Design review of a minibinder against a Mesorhizobium DUF4178 protein

The target was a DUF4178 domain-containing protein from an unclassified Mesorhizobium, possibly a single domain of it. The site was a surface of strands, loops and a short helix, where acidic side chains lay among hydrophobic ones.

Target sequence: MSELTFRRLSLDWNAESSAPDVELNIEGNSARLSFLLNPAAHDAKPGEIGTLHFVGCSRYRWDASDDHAWFAGKDLCGKQAPKWGEFYEVSGDSRAVSEDDWDVLAPDGPGSRLFLLCFRDDTIEVVASDWSSTRKMPSDV

Starting minibinder, 87 residues: GEPPNLGNLSEEEFEEYMRARAAAKERKAQELLAGFIALVERLRAEGRLLTEADLEEAQRYLGKAYKYKSVRGEMEREYEELMAEQQ

A model of the two together, with the target as the first chain:
């Protein structure tokens, strides 16, 4: 039985957790997830946008029916509960093998990785081969 | 920020929390749909080719629709119909 682990990937940003203005766009196997950054954290400016770019995206779920388990203080969550506005790679999550609530785009490829982005009222899970991020200022033309 | 502590809720309190959360999500889904329908109706009434700005506005709604499965299909169908009319 693998131990559940969260590796934080949001090393230099935190997302706005209360009103993040999240947008998801999917083109083929590419997914882009954009959201407001938290201006009280790191060096983010008011209105600054973070975007996660996923390649080889096979499936995602947004507010899965059992997403409260990440936050319920159970053994799974109590050791390394994820925090609001943070982005993680997740390993060892047996509930991720459940087929419930996924939007499936393609079969999982070899080396697929589970990613988790947490907001106060939302969770977003993405299975993909890899990721990258960009940031854009609100008045950037 | 910190996640809420749901482990302290009784079974009844937890069920009520989940019902309230689902109801709030559905209200926001219906608001998103209504806003999108209003946008589509306005664009149809104008009777012109859609500009890049019009398409960007529509795509912002569609990008938010990935959260709200209850309305996403209808929004996508309305968008497809609007685009077909541009041909």
């Amino acid at each position: 039985m693998s131990e559940l682990t969260f590796r934080r990937l949001s090393l230099d940003w935190n997302a706005e957790s209360s009103a993040p203005d999240v947008e998801l766009n999917i083109e083929g196997n590419s997914a882009r997830l954009s959201f407001l950054l938290n201006p009280a954290a790191h060096d983010a400016k008011p209105g600054e946008i973070g975007t996660l770019h996923f390649v080889g995206c096979s499936r995602y779920r947004w507010d899965a029916s059992d997403d409260h388990a990440w936050f319920a203080g159970k053994d799974l969550c109590g050791k390394q509960a994820p925090k609001w506005g943070e982005f993680y790679e997740v390993s060892g999550d047996s509930r991720a093998v459940s087929e419930d609530d996924w939007d499936v785009l393609a079969p999982d490829g070899p080396g697929s990785r589970l990613f988790l982005l947490c907001f106060r009222d939302d969770t977003i899970e993405v299975v993909a081969s890899d990721w990258s991020s960009t940031r854009k200022m609100p008045s950037d033309v | 920020g910190e996640p809420p502590n749901l482990g302290n809720l009784s079974e009844e309190e937890f069920e009520e929390y989940m019902r309230a959360r689902a109801a709030a999500k559905e209200r926001k889904a219906q608001e998103l749909l209504a806003g999108f329908i209003a946008l589509v109706e306005r664009l149809r009434a104008e009777g012109r080719l859609l500009t890049e700005a019009d398409l960007e506005e529509a795509q912002r709604y569609l990008g938010k629709a990935y959260k709200y499965k209850s309305v996403r299909g209808e929004m996508e169908r309305e968008y497809e119909e609007l685009m077909a009319e541009q041909q």

None of these binders was made or assayed, so all structures and binding effects are computed predictions.

In the starting design, the binder's N-terminal loop lay against target Phe71 and Trp84, and helix 1 formed salt bridges with target Asp63 and Asp67. Helix 2 ran along the target strand containing Leu24, while the following loop and helix 3 reached target Asp101 and Asp103. Each step applied one or two replacements to the working design, meaning the best binder so far, and was compared with it.

Step 1 was p.Leu6Phe + p.Arg72Phe. Leu6, in the binder's N-terminal loop, had grazed target His68 and Ala72, while Arg72 in helix 3 had hydrogen-bonded to target Tyr60 and paired with Asp103. The modelled interaction got weaker, and the starting design stayed. The variant could not be placed reliably. Phenylalanine can make neither of arginine's polar contacts, a plausible cost, although the replacements were not tested separately.

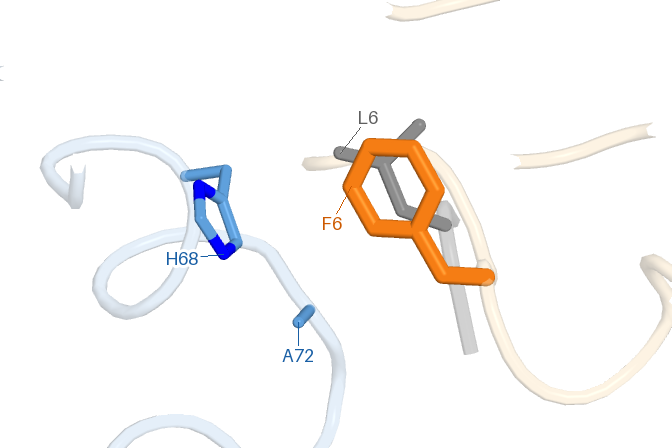
The p.Leu6Phe replacement near target His68 and Ala72, with the old side chain gray, the new one orange and target residues blue. Here and below, any dashes link polar atoms that lie close in one sampled model; the text follows the consensus of the predictions, so the two can differ.

Step 2, p.Tyr66Phe + p.Lys67Tyr, changed helix 2. Binder Tyr66 had rested on target Leu24, Ile26, Tyr60 and Trp62, and binder Lys67 had lain against target Trp62 while forming a salt bridge with Asp122. This pair made the modelled interaction far weaker and was dropped. No dependable pose emerged. Lysine offers a hydrocarbon stem to the tryptophan and a charge to the aspartate, and losing that combination may have hurt.

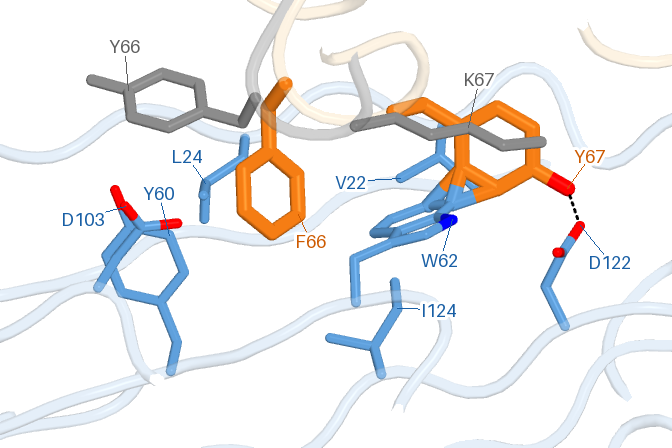
The p.Tyr66Phe + p.Lys67Tyr pair with target Leu24, Tyr60, Trp62 and Asp122.

In step 3, p.Gly63Glu + p.Lys67Arg replaced the same lysine along with binder Gly63, whose backbone had hydrogen-bonded to that of target Leu24. The result was a far weaker modelled interaction, with no trustworthy placement, and neither replacement was kept. Retaining the positive charge was not enough here. Arginine may have fitted poorly, or glutamate may have crowded an already acidic strand.

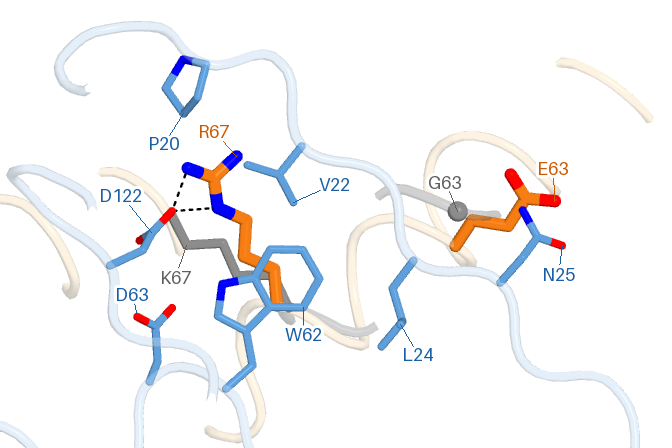
Target Leu24, Asn25, Trp62 and Asp122 around p.Gly63Glu + p.Lys67Arg.

Step 4 introduced p.Leu6Thr + p.Phe14Asp. Binder Leu6 had only brushed target His68 and Ala72, and Phe14 in helix 1 had brushed the same histidine. The modelled interaction was essentially unchanged, so the working design stood. Thr6 settled against target Phe71 and Asp14 found no lasting partner, suggesting that these marginal contacts mattered little at this stage.

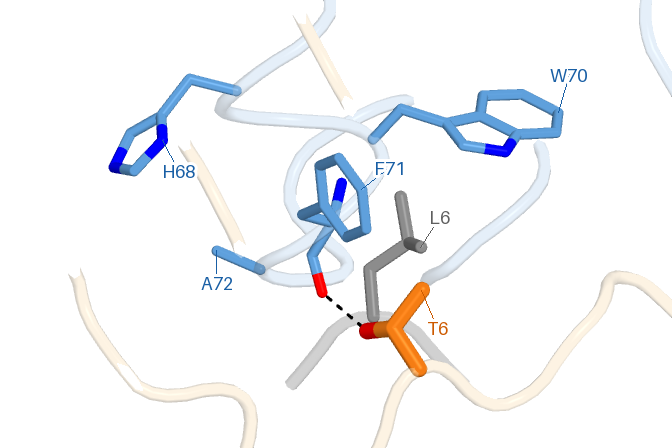
The p.Leu6Thr replacement beside target His68, Phe71 and Ala72.

Step 5 tested p.Tyr66Met alone, removing the ring that had sat on target Leu24, Ile26, Tyr60 and Trp62. The modelled interaction got stronger, and this became the working design. Met66 touched target Leu24 and Tyr60. Binder Arg21 gained packing and a hydrogen bond at target Asp121, and binder Lys67 reached target Val22, while binder Lys69 lost its salt bridge and Arg72 its hydrogen bond. A slimmer, flexible hydrophobic side chain probably let helix 2 seat more comfortably on this patch.

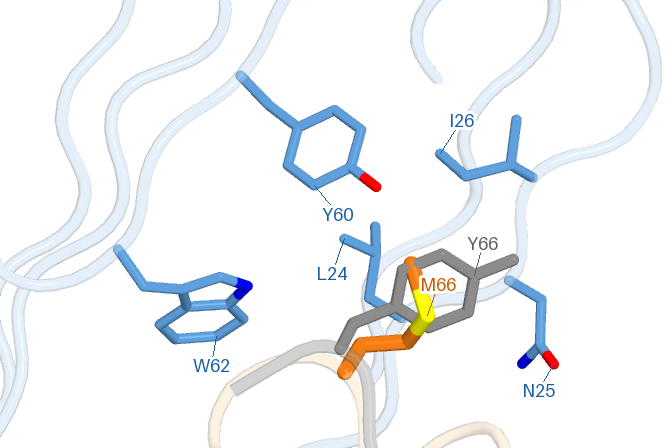
The p.Tyr66Met replacement among target Leu24, Ile26, Tyr60 and Trp62.

Step 6, p.Glu80Gln, neutralized a helix 3 residue with no persistent target contact. It left the modelled interaction about the same and was not retained. Gln80 also stayed clear of the target, and binder Lys67 stopped packing against target Asp122. Removing a negative charge outside the interface apparently offered little, even against an acidic site.

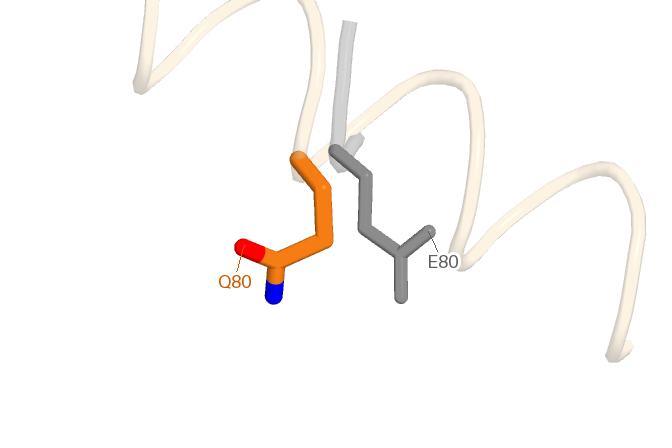
The p.Glu80Gln replacement, with no target residue near enough to draw.

Step 7 combined p.Lys28Tyr + p.Gly63Arg. Lys28 in binder helix 1 had skimmed target Ser18 and Asp121, and Gly63 had supplied the backbone bond to target Leu24. A weaker modelled interaction ruled the pair out. Arg63 kept that bond, touched target Asn25 and formed a salt bridge with Glu23, while Tyr28 held no contact. Binder Met66 lost target Tyr60, and binder Lys67 lost target Val22. The added bulk may have won a local salt bridge at the expense of neighboring packing.

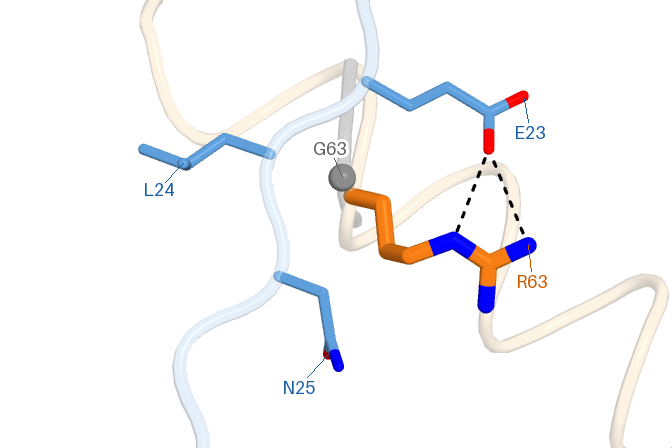
Target Glu23, Leu24 and Asn25 alongside p.Gly63Arg.

Step 8 was p.Arg21Trp + p.Lys25Leu in helix 1. Both old residues had hydrogen-bonded to the backbone of target Asp121, and the lysine had also paired with target Asp63 and Asp122. The modelled interaction became much weaker, and the variant was discarded. Its pose was uncertain, but hydrophobic side chains would probably have left this cluster of carboxylates without charged partners.

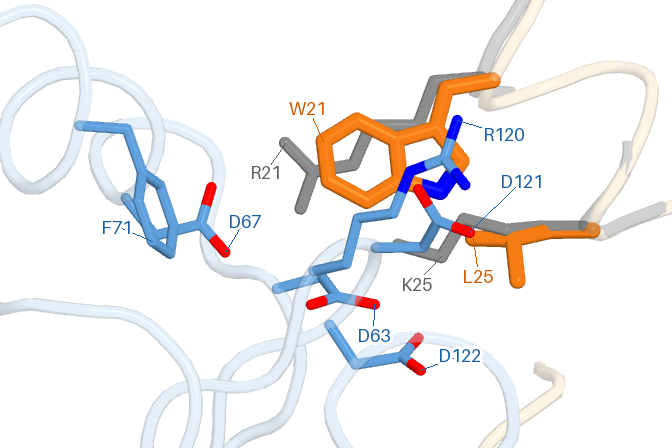
The p.Arg21Trp + p.Lys25Leu pair near target Asp63, Asp67, Asp121 and Asp122.

In step 9, p.Arg21Lys changed only the arginine that had lain against target Asp121 and bonded to its backbone. The modelled interaction held roughly level, and arginine stayed. Lys21 kept the packing without the hydrogen bond, which suggested that a long, positive side chain mattered more than that particular bond.

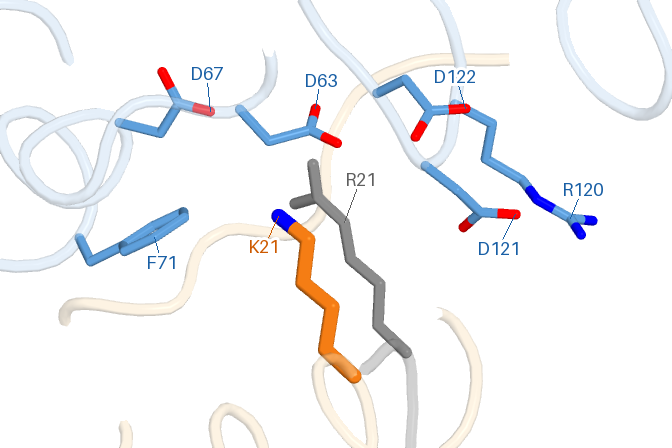
The p.Arg21Lys replacement with target Asp63, Asp67 and Asp121.

Step 10 applied p.Gly63Val + p.Met66Phe to helix 2, where the glycine had bonded to target Leu24 and the methionine had touched Leu24 and Tyr60. The modelled interaction weakened, and both were set aside. In a shifted pose, Val63 met target Glu23 but lacked the backbone bond, while Phe66 lay across target Leu24, Asn25 and Ile26. Despite new polar contacts elsewhere, binder Arg21 lost target Asp121 and binder Lys25 lost its salt bridge to target Asp63. Bulkier, stiffer residues may have pushed the helix out of position.

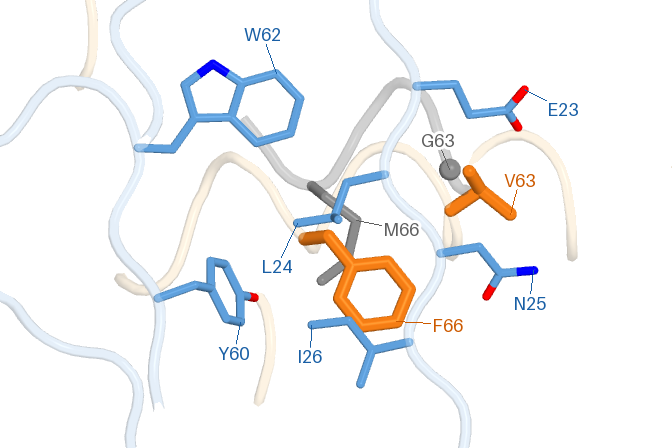
Target Glu23, Leu24, Ile26 and Tyr60 around p.Gly63Val + p.Met66Phe.

Step 11 was p.Gly7Lys + p.Tyr17Gln. The loop glycine had lightly touched target Ala72 and Lys74, and the helix 1 tyrosine had grazed target Arg120 and Asp121. Little changed in the strength of the modelled interaction, and neither went forward. Lys7 leaned on target Ala72, Gln17 had no stable partner, and binder Arg21 and Lys67 lost some packing. Both replaced positions seemed peripheral.

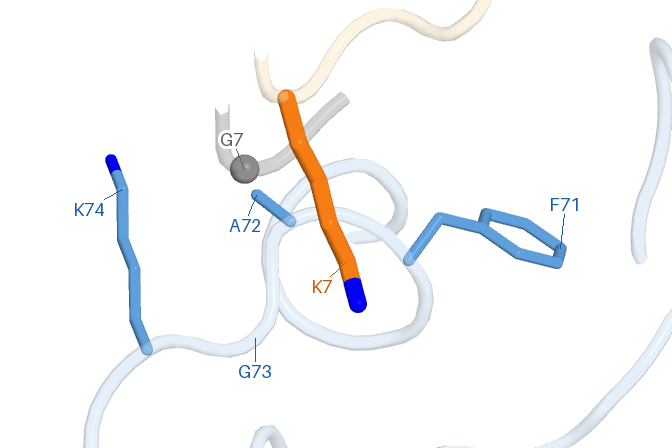
The p.Gly7Lys replacement beside target Phe71, Ala72 and Lys74.

Step 12 brought p.Pro4Ile + p.Leu33His. Pro4 in the binder's loop had rested against target Trp84, whereas Leu33 in helix 1 had made no regular contact. The modelled interaction came out stronger, and both entered the working design. Ile4 only brushed target Phe71, and His33 remained off the interface. Elsewhere, binder Lys25, Met66 and Arg72 gained contacts with target Asp63, Trp62 and Tyr60, respectively, while binder Arg21 and Lys67 lost packing. The new residues' own contacts did not explain the gain, which may have been indirect.

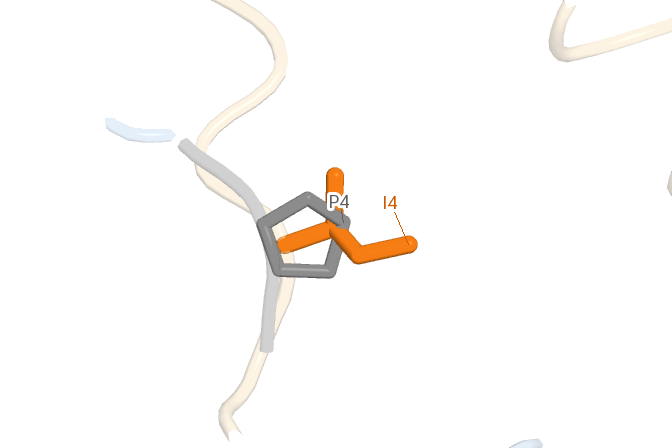
The p.Pro4Ile replacement, with no target residue within drawing range.

Step 13 tried p.Arg21Phe + p.Lys25Leu. By then the arginine had salt bridges to target Asp63 and Asp67, and the lysine engaged both the side chain and backbone of Asp63. The modelled interaction was far weaker, leaving the working design in place. No credible pose was found. As in step 8, the likely cause was putting hydrophobic groups opposite aspartates, though the share due to each position remained unknown.

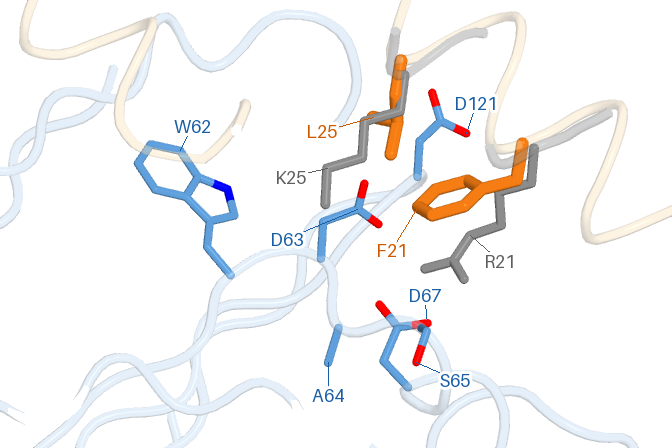
The p.Arg21Phe + p.Lys25Leu pair with target Trp62, Asp63, Asp67 and Asp121.

In step 14, p.Pro3Arg + p.Arg72Tyr replaced a loop proline lying on target Trp84 and the helix 3 arginine bonded to target Tyr60 and Asp103. The modelled interaction weakened sharply, and the pair was rejected. Arg3 scarcely reached the tryptophan, Tyr72 made no sustained contact, and the binder shifted, losing helix 1 contacts with target Asp63, Asp67 and His68. Loosening separate parts of the interface at once may explain the size of the loss.

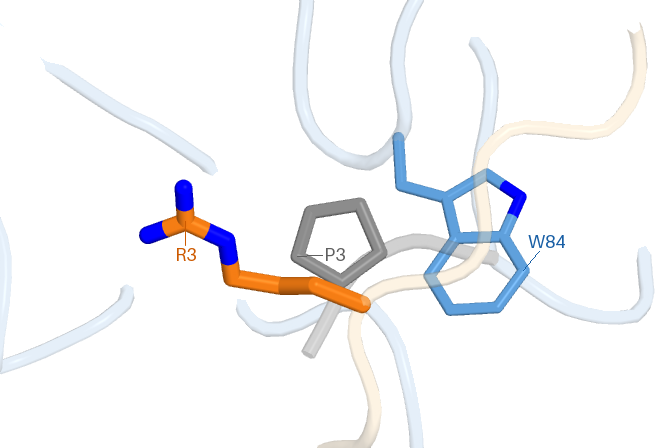
The p.Pro3Arg replacement next to target Trp84.

Step 15, p.Phe14Met + p.Arg72Thr, changed the same arginine and binder Phe14, which now rested on target His68. It gave a weaker modelled interaction and was not adopted. Neither new residue held on to the target. As the pose moved, binder Lys67 regained packing, but binder Met66 left target Trp62. Threonine, like phenylalanine and tyrosine before it, could not form a salt bridge with target Asp103, a plausible common cause.

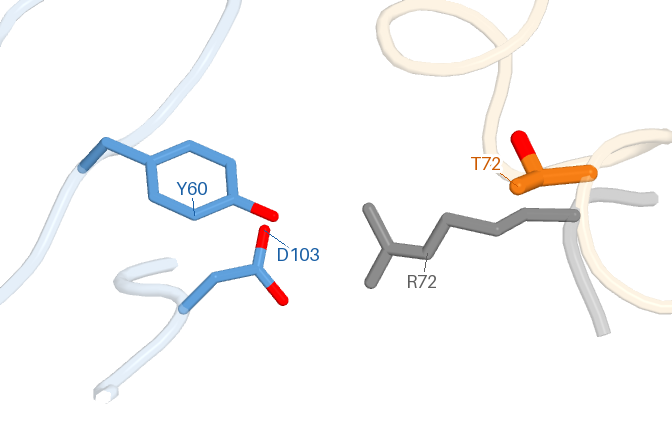
Target Tyr60 and Asp103 beside p.Arg72Thr.

Step 16 was p.Glu2Tyr + p.Arg60His. Glu2 in the binder's loop had skimmed target Trp84, and Arg60 in helix 2 had lain against target Glu23. Together they made the modelled interaction stronger and were carried forward. His60 added a hydrogen bond to that glutamate, while Tyr2 still only skimmed the tryptophan. Binder Ile4 reached target Trp84 and binder Lys28 paired with target Asp121, although contacts to target Trp62 and Tyr60 were lost. The new bonds may have helped, but neither replacement could be credited alone.

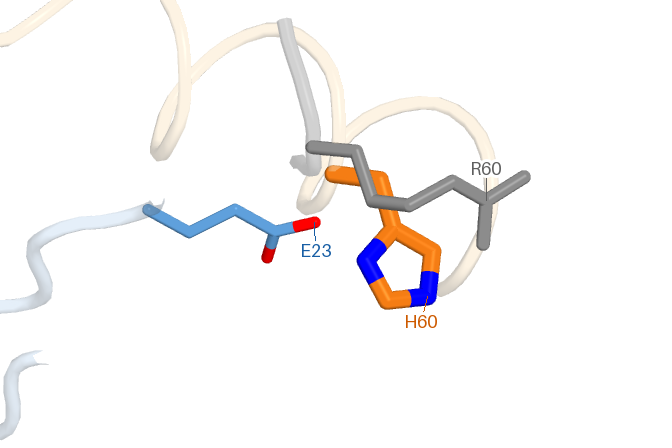
The p.Arg60His replacement with target Glu23.

Step 17 made p.His60Arg + p.Glu76Gln, changing the histidine bonded to target Glu23 and a helix 3 glutamate with no consistent contact. The modelled interaction grew stronger, and the variant became the working design. Arg60 now formed salt bridges with target Asp21 and Glu23, while Gln76 stayed off the interface. The pose shifted, bringing binder Tyr2 onto target Asp67 and His68 and undoing the recent gains of binder Ile4 and Lys28. Since both removing and restoring Arg60 had accompanied improvements, its value probably depended on the pose and the other replacements.

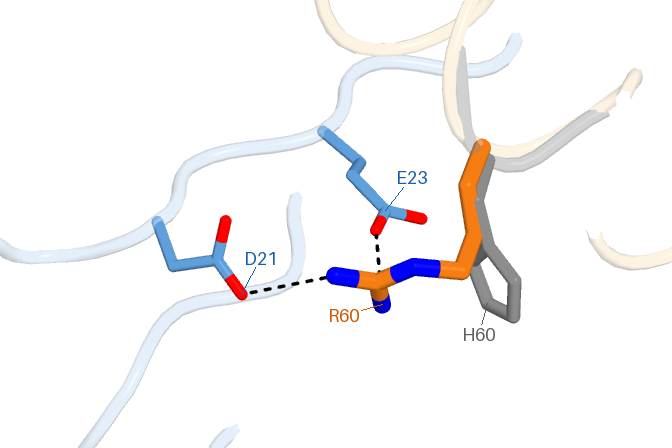
The p.His60Arg replacement with target Asp21 and Glu23.

The best design overall came from step 17: GYPINLGNLSEEEFEEYMRARAAAKERKAQELHAGFIALVERLRAEGRLLTEADLEEAQRYLGKAMKYKSVRGEMQREYEELMAEQQ

It carried p.Glu2Tyr + p.Pro4Ile + p.Leu33His + p.Tyr66Met + p.Glu76Gln. Its modelled interaction was far stronger than that of the starting design, and its interface was predicted with confidence.

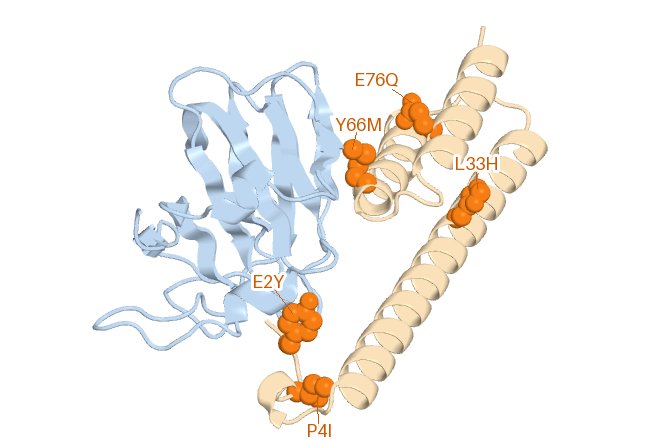
The whole final complex, with the target pale blue, the binder pale orange and side chains that differ from the start as orange spheres.

The predictions favored a binder with a flexible hydrophobic center surrounded by positive charges. At binder position 66, methionine ended on target Leu24 and Trp62 and was the only replacement shown to help by itself. Glycine was preferred at binder position 63, where the backbone bonded to target Leu24. Around them, binder Arg21 and Lys25 served the target's Asp63 and Asp67 region, with lysine also tolerated at position 21. Binder Arg60 and Lys64 faced target Asp21 and Glu23, binder Lys67 spanned target Trp62 and Asp122, and binder Arg72 paired with target Asp103. In the final pose, binder Tyr2 supplied aromatic packing and hydrogen bonds along target Asp67, His68 and Phe71, with binder Leu6 and Phe14 also against the histidine.

The predictions disfavored hydrophobic residues at binder positions 21 and 25, larger residues at 63, phenylalanine at 66, and the loss of Lys67 or Arg72, although each of these cautions rested on paired replacements.